A binder for this site on a bacterial ABC transporter related protein faces a mixed chemical problem. Leucines and a tyrosine offer nonpolar surface, but they lie among charged side chains and loops with exposed backbone, and polar groups are costly to bury without a partner.

The target sequence is: MLLEVSNLSKEYIRSNRPFFAVRDVHLKMKAGDFAIIIGRSGSGKTTLLNLIGGLISPTGGHVSIDGCDIMSLKDRELSSFRNSYIGYIPQGHSILSNLSVFDNVRLPHYLQKRQGDVNKRALSLLEQVGIAHLANAYPQHLSGGELRRVTIARALMNKPKLLLADEPTNDLDAQTTYEVMQLFSDIANEGTAVLLVTHDLSTIHYGKHVYQMDNGKLKSHNT

The starting design, a 63-residue minibinder, is: DSEITYAMIKAVTKFFGGQGDPEEIREAIKEFKRVVEENPNESDIYKRLLKAFELEFEEYISQ

All structures and binding effects described here are computed predictions, not measurements. The binder meets the target mainly through helices 1 and 3. Each variant is built from, and compared with, the incumbent, the best design so far.

## Variant 1

What happens to binding of the target when the binder carries Y46->F + A52->Q + Y60->R?

Prediction: Binding probably deteriorates. In the incumbent, these helix 3 residues rest against target K113, L99 and H93, respectively. The variant cannot be placed reliably on the target, so its contacts are unknown and no single replacement can be blamed. The starting design stays.

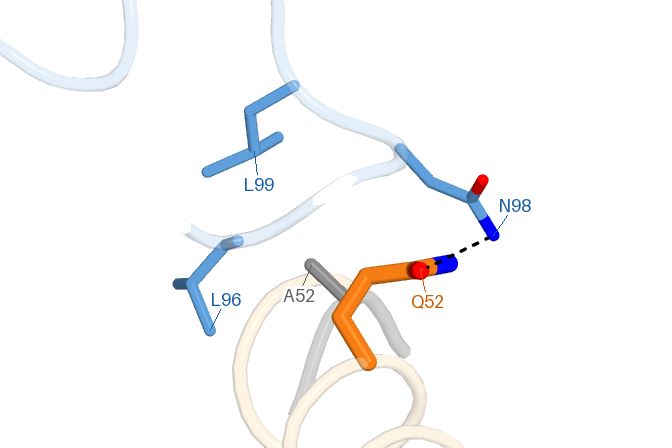
A52->Q is shown near target L96, N98 and L99, with the old side chain gray, the new one orange and target residues blue. These views use one predicted model apiece and draw its polar contacts as dashes; the discussion ignores those that don't recur across predictions.

## Variant 2

Is the F16->L variant likely to gain or lose affinity for the target?

Prediction: Likely neither; affinity probably holds. On helix 1, F16 lies along the target loop from H93 to L96. The smaller leucine keeps only target S94, while binder F15 picks up target L96, which may offset the loss. The replacement is not kept.

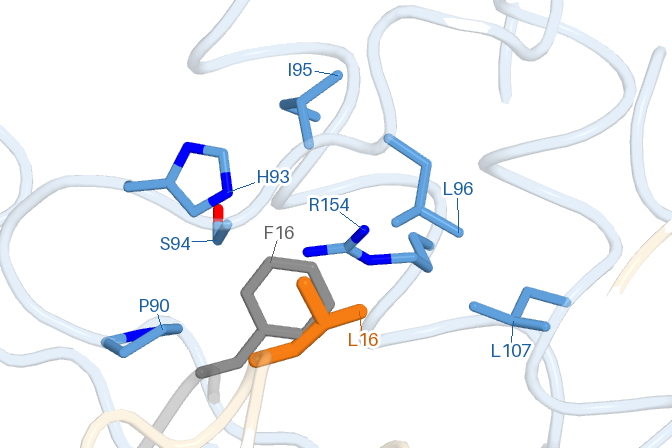
F16->L is shown with target H93, S94, I95 and L96.

## Variant 3

How does F16->H + I45->L + R48->W alter the way the binder recognises the target?

Prediction: Recognition is expected to worsen. Besides the loop contacts of F16, the incumbent sets I45 against target Y110 and pairs R48 with target D103. Tryptophan cannot form that salt bridge, a plausible cost, but the variant has no dependable modelled arrangement to confirm it. The incumbent stands.

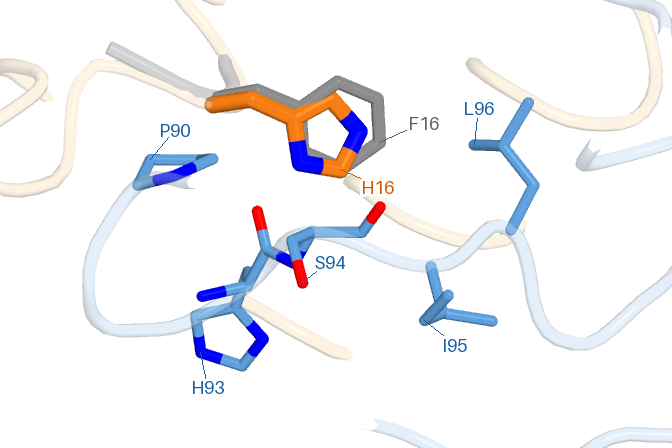
F16->H is shown near target P90 and H93 to L96, with the variant laid onto the earlier design's pose.

## Variant 4

Compare the G17->D variant with the incumbent: which binds the target more tightly?

Prediction: Neither; their modelled binding looks equivalent. G17, on helix 1, only grazes target N50, L55 and Y88, and aspartate only grazes L55. Elsewhere, binder E56 gains a hydrogen bond to target N98, while binder R48 nears the like charge of target R106. Position 17 seems peripheral, and glycine stays.

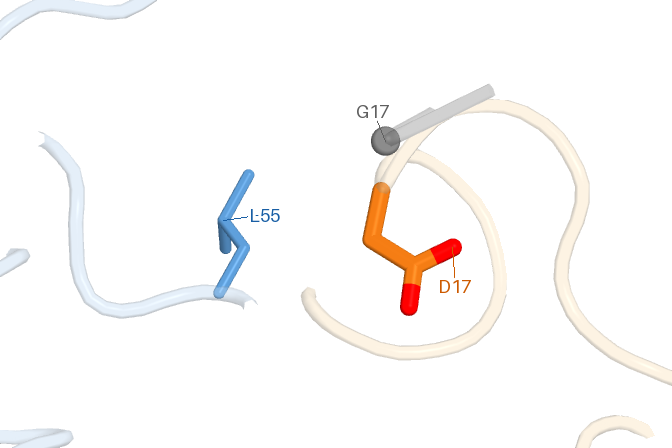
G17->D is shown beside target L55.

## Variant 5

Should we expect D1->S + T5->W + Y6->Q to leave binding intact, or change it?

Prediction: Change it, probably for the worse. At the incumbent's N-terminal end, D1 pairs with target K113, T5 touches target L111, and Y6 lies against target D75 and R76. Lost charge, added bulk or a missing ring could each matter, but the variant's placement is too uncertain to tell. None is kept.

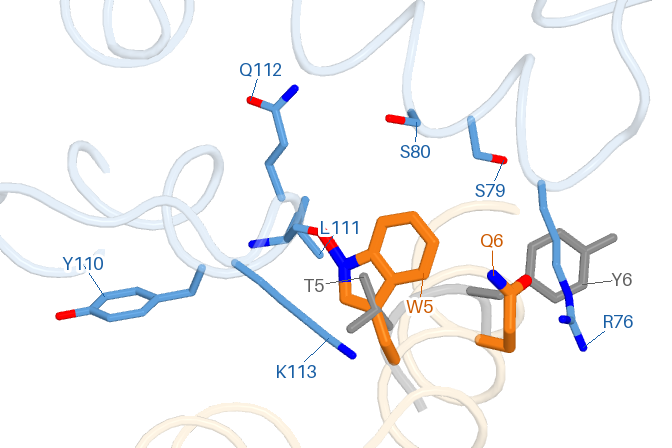
T5->W + Y6->Q is shown with target R76, S79, S80 and Y110 to K113.

## Variant 6

Would F16->Y + I45->V + R48->K be a gain or a loss for binding?

Prediction: Probably neither one. Y16 covers less of the target loop but hydrogen-bonds to its backbone at S94. V45 still meets target Y110, and K48 preserves the salt bridge to target D103 while touching L99. These conservative replacements appear to do much the same work as the originals, which remain.

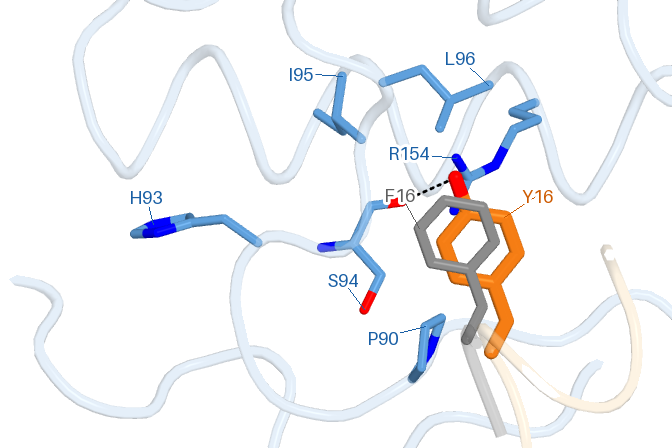
F16->Y is shown with target H93 to L96 and R154.

## Variant 7

What happens to binding when the binder carries F15->T + A52->Y + E59->L?

Prediction: Binding probably deteriorates. In the incumbent, F15 contacts target H93, A52 sits against target L99, and E59 skims target S97. Tyrosine may be too large for the alanine's space, but no trustworthy complex emerges, and the other replacements could be responsible. The starting design stays.

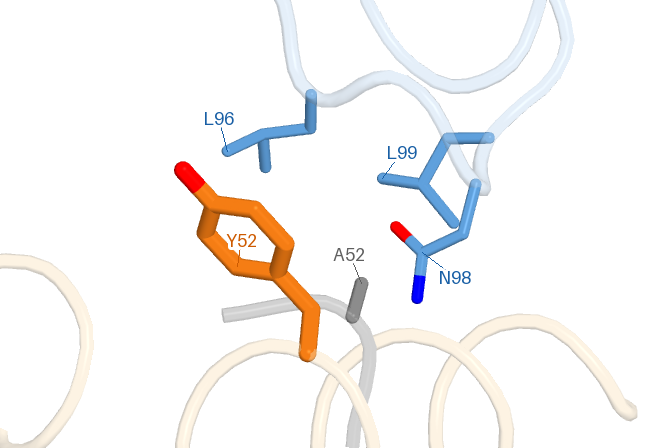
A52->Y is shown near target L96, N98 and L99.

## Variant 8

Is the T13->E + E56->D variant likely to gain or lose affinity?

Prediction: Likely to gain affinity. On helix 1, T13 hardly reaches target L55 and R82, whereas the longer, negative glutamate forms a salt bridge with R82 and a hydrogen bond to target S79. Binder K10 also pairs with target D75.

On helix 3, E56 hydrogen-bonds to the side chain and backbone of target S97. The shorter aspartate keeps the backbone bond and adds bonds to the backbone and side chain of target N98, suggesting a closer match to this loop. Either replacement could account for the gain, and both enter the new incumbent.

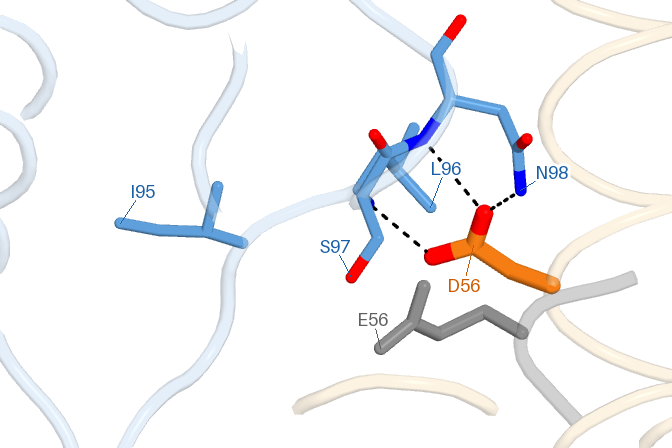
E56->D is shown with target I95, L96, S97 and N98.

## Variant 9

How does E13->V + F16->L + R48->K alter recognition of the target?

Prediction: Modelled recognition is essentially unchanged. Valine gives up the bonds to target S79 and R82, and binder K10 loses target D75. However, the backbone of L16 bonds to target S94, and K48 retains target D103. Either the lost pairings contribute little or the other replacements compensate. The incumbent is retained.

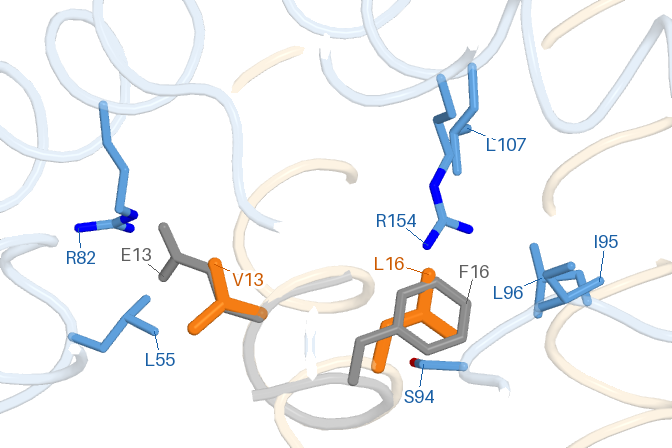
F16->L + E13->V is shown with target L55, R82 and S94 to L96.

## Variant 10

Which binds the target more tightly, the I45->N variant or the incumbent?

Prediction: Neither; they are computed to be about equal. I45, on helix 3, leans on target Y110, which the polar asparagine scarcely reaches. Binder V12 gains target L107, while binder T5 loses target K113. The nonpolar contact at position 45 seems dispensable, but isoleucine stays.

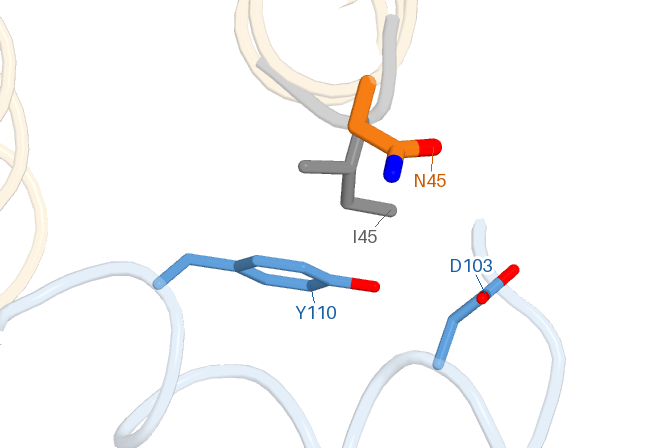
I45->N is shown with target D103 and Y110.

## Variant 11

Should we expect L49->Y to leave binding intact, or change it?

Prediction: Change it, with a large computed improvement. L49, on helix 3, sits among target L99, L107 and Y110. Tyrosine keeps those contacts, extends to target D103, and hydrogen-bonds to the target backbone at D103 and L107. Its ring presumably suits the nonpolar patch while its hydroxyl satisfies backbone groups that leucine cannot.

Elsewhere, binder T5 gains target Q112, and binder E13 approaches the like charge of target D75. As the only replacement, Y49 earns the credit and joins the incumbent.

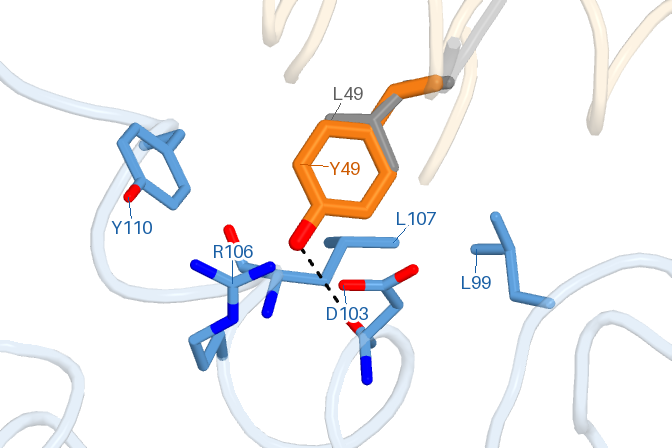
L49->Y is shown with target L99, D103, R106, L107 and Y110.

## Variant 12

Would F53->Y be a gain or a loss for binding?

Prediction: An expected loss. F53, on helix 3, rests on target L96. Tyrosine also reaches target L107, but its hydroxyl finds no hydrogen-bond partner on the target, and burying it beside leucines may be costly. Binder S2 also loses a backbone bond to target R76, and binder F16 loses target I95. Phenylalanine stays.

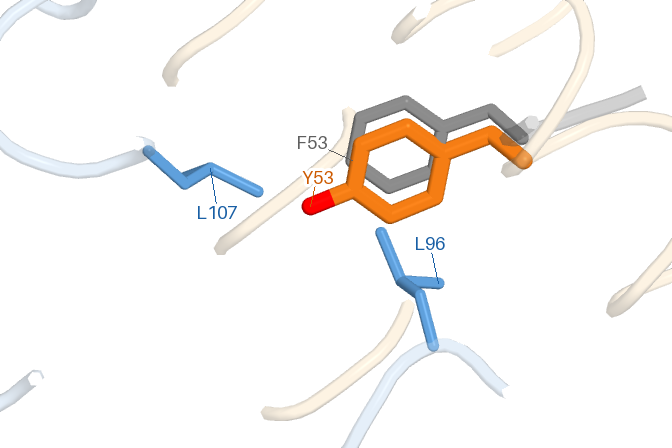
F53->Y is shown with target L96 and L107.

## Variant 13

What happens to binding when the binder carries Y46->F + D56->Y?

Prediction: Binding probably deteriorates sharply. In the incumbent, Y46 lies against target Y110 and hydrogen-bonds to its backbone; phenylalanine loses that bond and most of the contact. Y56 still touches target L96 but forfeits the aspartate's bonds to target S97 and N98. Lost polar anchoring is the likely cause, though its division between the positions is unknown. Neither replacement is kept.

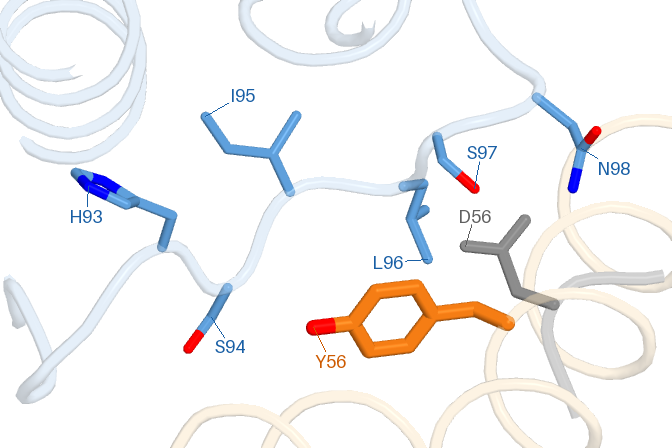
D56->Y is shown along target H93 to N98.

## Variant 14

Is the T5->Q + R48->K variant likely to gain or lose affinity?

Prediction: Likely neither; affinity probably holds. Q5 trades contact with target K113 for a hydrogen bond to the backbone of target Q112, and K48 remains paired with target D103. The salt bridge from binder E42 to target K113 disappears, suggesting that it is not essential. The incumbent stands.

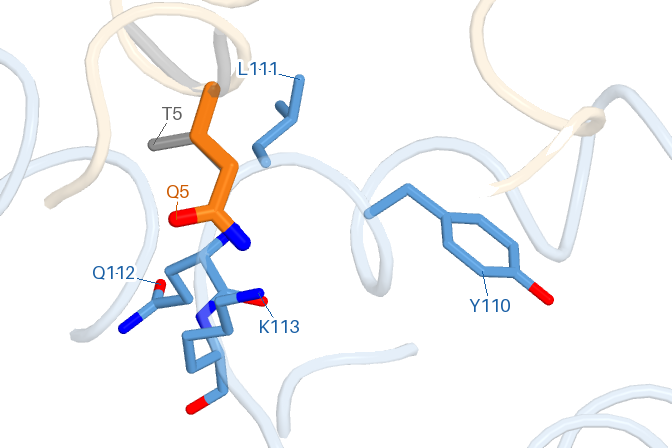
T5->Q is shown with target Y110, L111, Q112 and K113.

## Variant 15

How does R48->K alone alter recognition of the target?

Prediction: Recognition is expected to stay the same. Both side chains touch target L99, pair with D103 and lie near the positive R106. The charge appears to matter more than the group carrying it. Arginine stays.

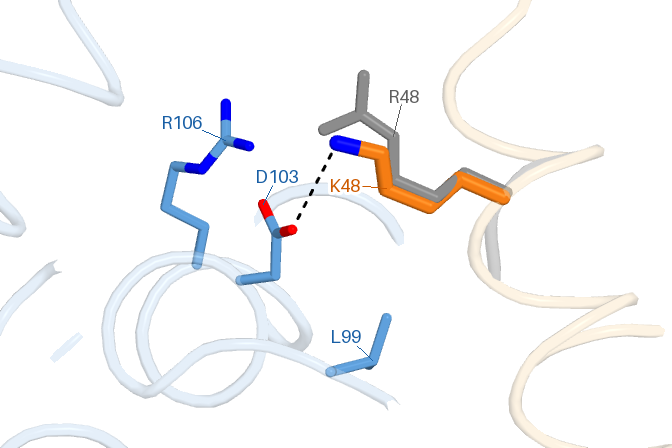
R48->K is shown with target L99, D103 and R106.

## Variant 16

Compare F16->Y + E42->Y + R48->N with the incumbent: which binds more tightly?

Prediction: The incumbent does, by a wide computed margin. Y16 loses target I95, loop residue Y42 has no lasting contact in place of the salt bridge to target K113, and the short, neutral N48 cannot form one with target D103. Variant 6 tolerates Y16 and variant 14 tolerates losing the K113 pairing, so suspicion falls on position 48, although nothing isolates it. All are discarded.

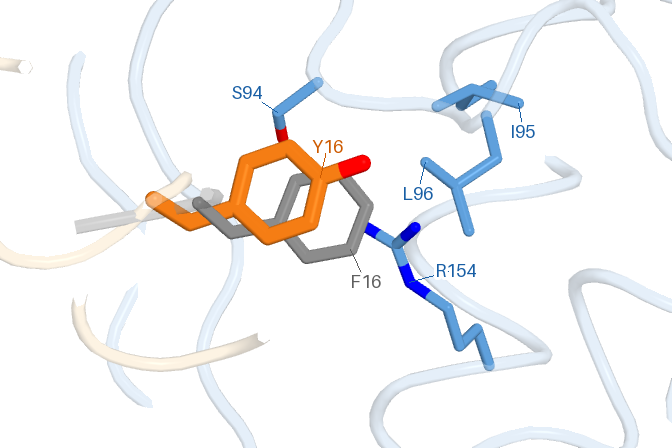
F16->Y is shown with target S94, I95, L96 and R154.

## Variant 17

Should we expect D1->M + I9->S + F16->L to leave binding intact, or change it?

Prediction: Change it, probably for the better. The incumbent's D1 only brushes target R76 and S80, whereas the flexible methionine settles against both and target S79. On helix 1, S9 exchanges contact with target L111 for a hydrogen bond to target N83. L16 loses target I95 but keeps L96 and bonds through its own backbone to S94. Binder Q19 also gains target L55.

F16->L is neutral in variant 2, which hints at the other replacements, but that comparison uses a different background. All three enter the incumbent.

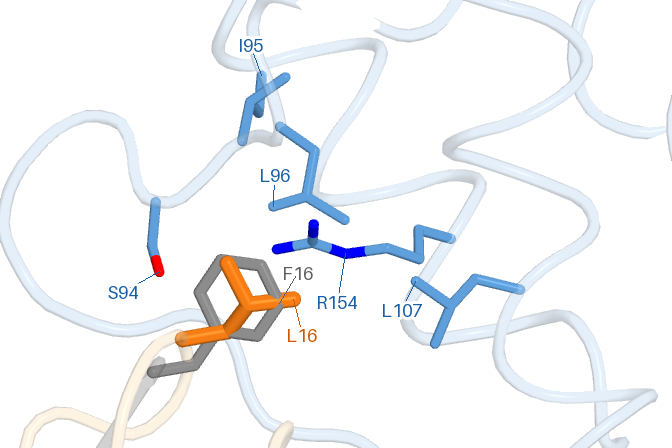
F16->L is shown with target S94, I95, L96, L107 and R154.

## Variant 18

Would R48->K be a gain or a loss for binding in this incumbent?

Prediction: Probably neither one. Lysine preserves the contact with target L99 and the salt bridge to D103. It adds packing against target D103 but also sits near the like charge of R106, with no apparent net effect. Arginine is retained.

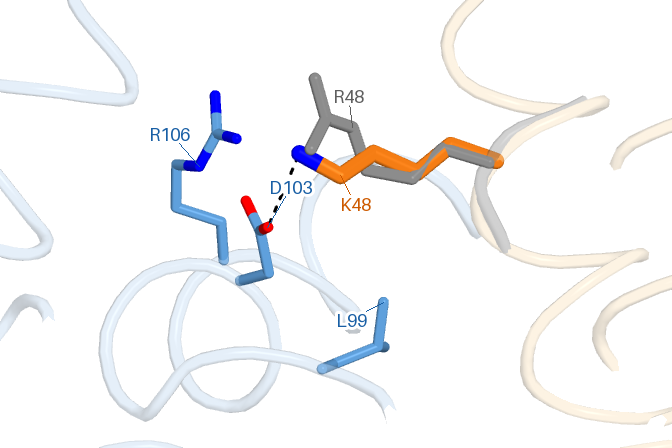
R48->K is shown beside target L99, D103 and R106.

## What the target wants

The best design overall is variant 17, carrying D1->M + I9->S + T13->E + F16->L + L49->Y + E56->D. Its predicted binding is far better than that of the start, and its interface is modelled with confidence.

Its sequence is: MSEITYAMSKAVEKFLGGQGDPEEIREAIKEFKRVVEENPNESDIYKRYLKAFELDFEEYISQ

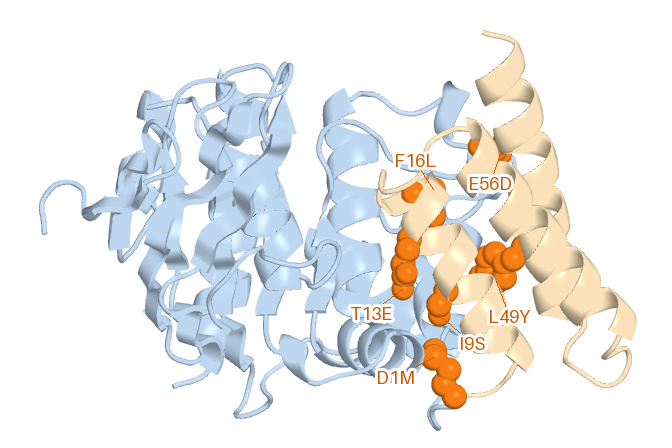
The whole final complex is shown with the target pale blue, the binder pale orange and side chains that differ from the start as orange spheres.

The predictions favor nonpolar contact combined with well-placed hydrogen bonds, especially on binder helix 3. The clearest case is tyrosine at 49, which covers target L99, L107 and Y110 while bonding to backbone. Around it, they favor phenylalanine at 53 against target L96 and either arginine or lysine at 48 opposite target D103. Aspartate at 56 for target S97 and N98, and tyrosine at 46 for target Y110, are supported only by combined replacements.

On the helix 1 side, the favored combination has methionine at 1, serine at 9 facing target N83, and glutamate at 13 facing target R82, though none is tested alone. Binder position 16 accepts phenylalanine or leucine, and positions 17 and 45 tolerate the polar residues tried.

The predictions argue against adding a hydroxyl at binder position 53. Less directly, they discourage removing the charge at 48, stripping the hydrogen bonds at 46 and 56, and enlarging the alanine at 52.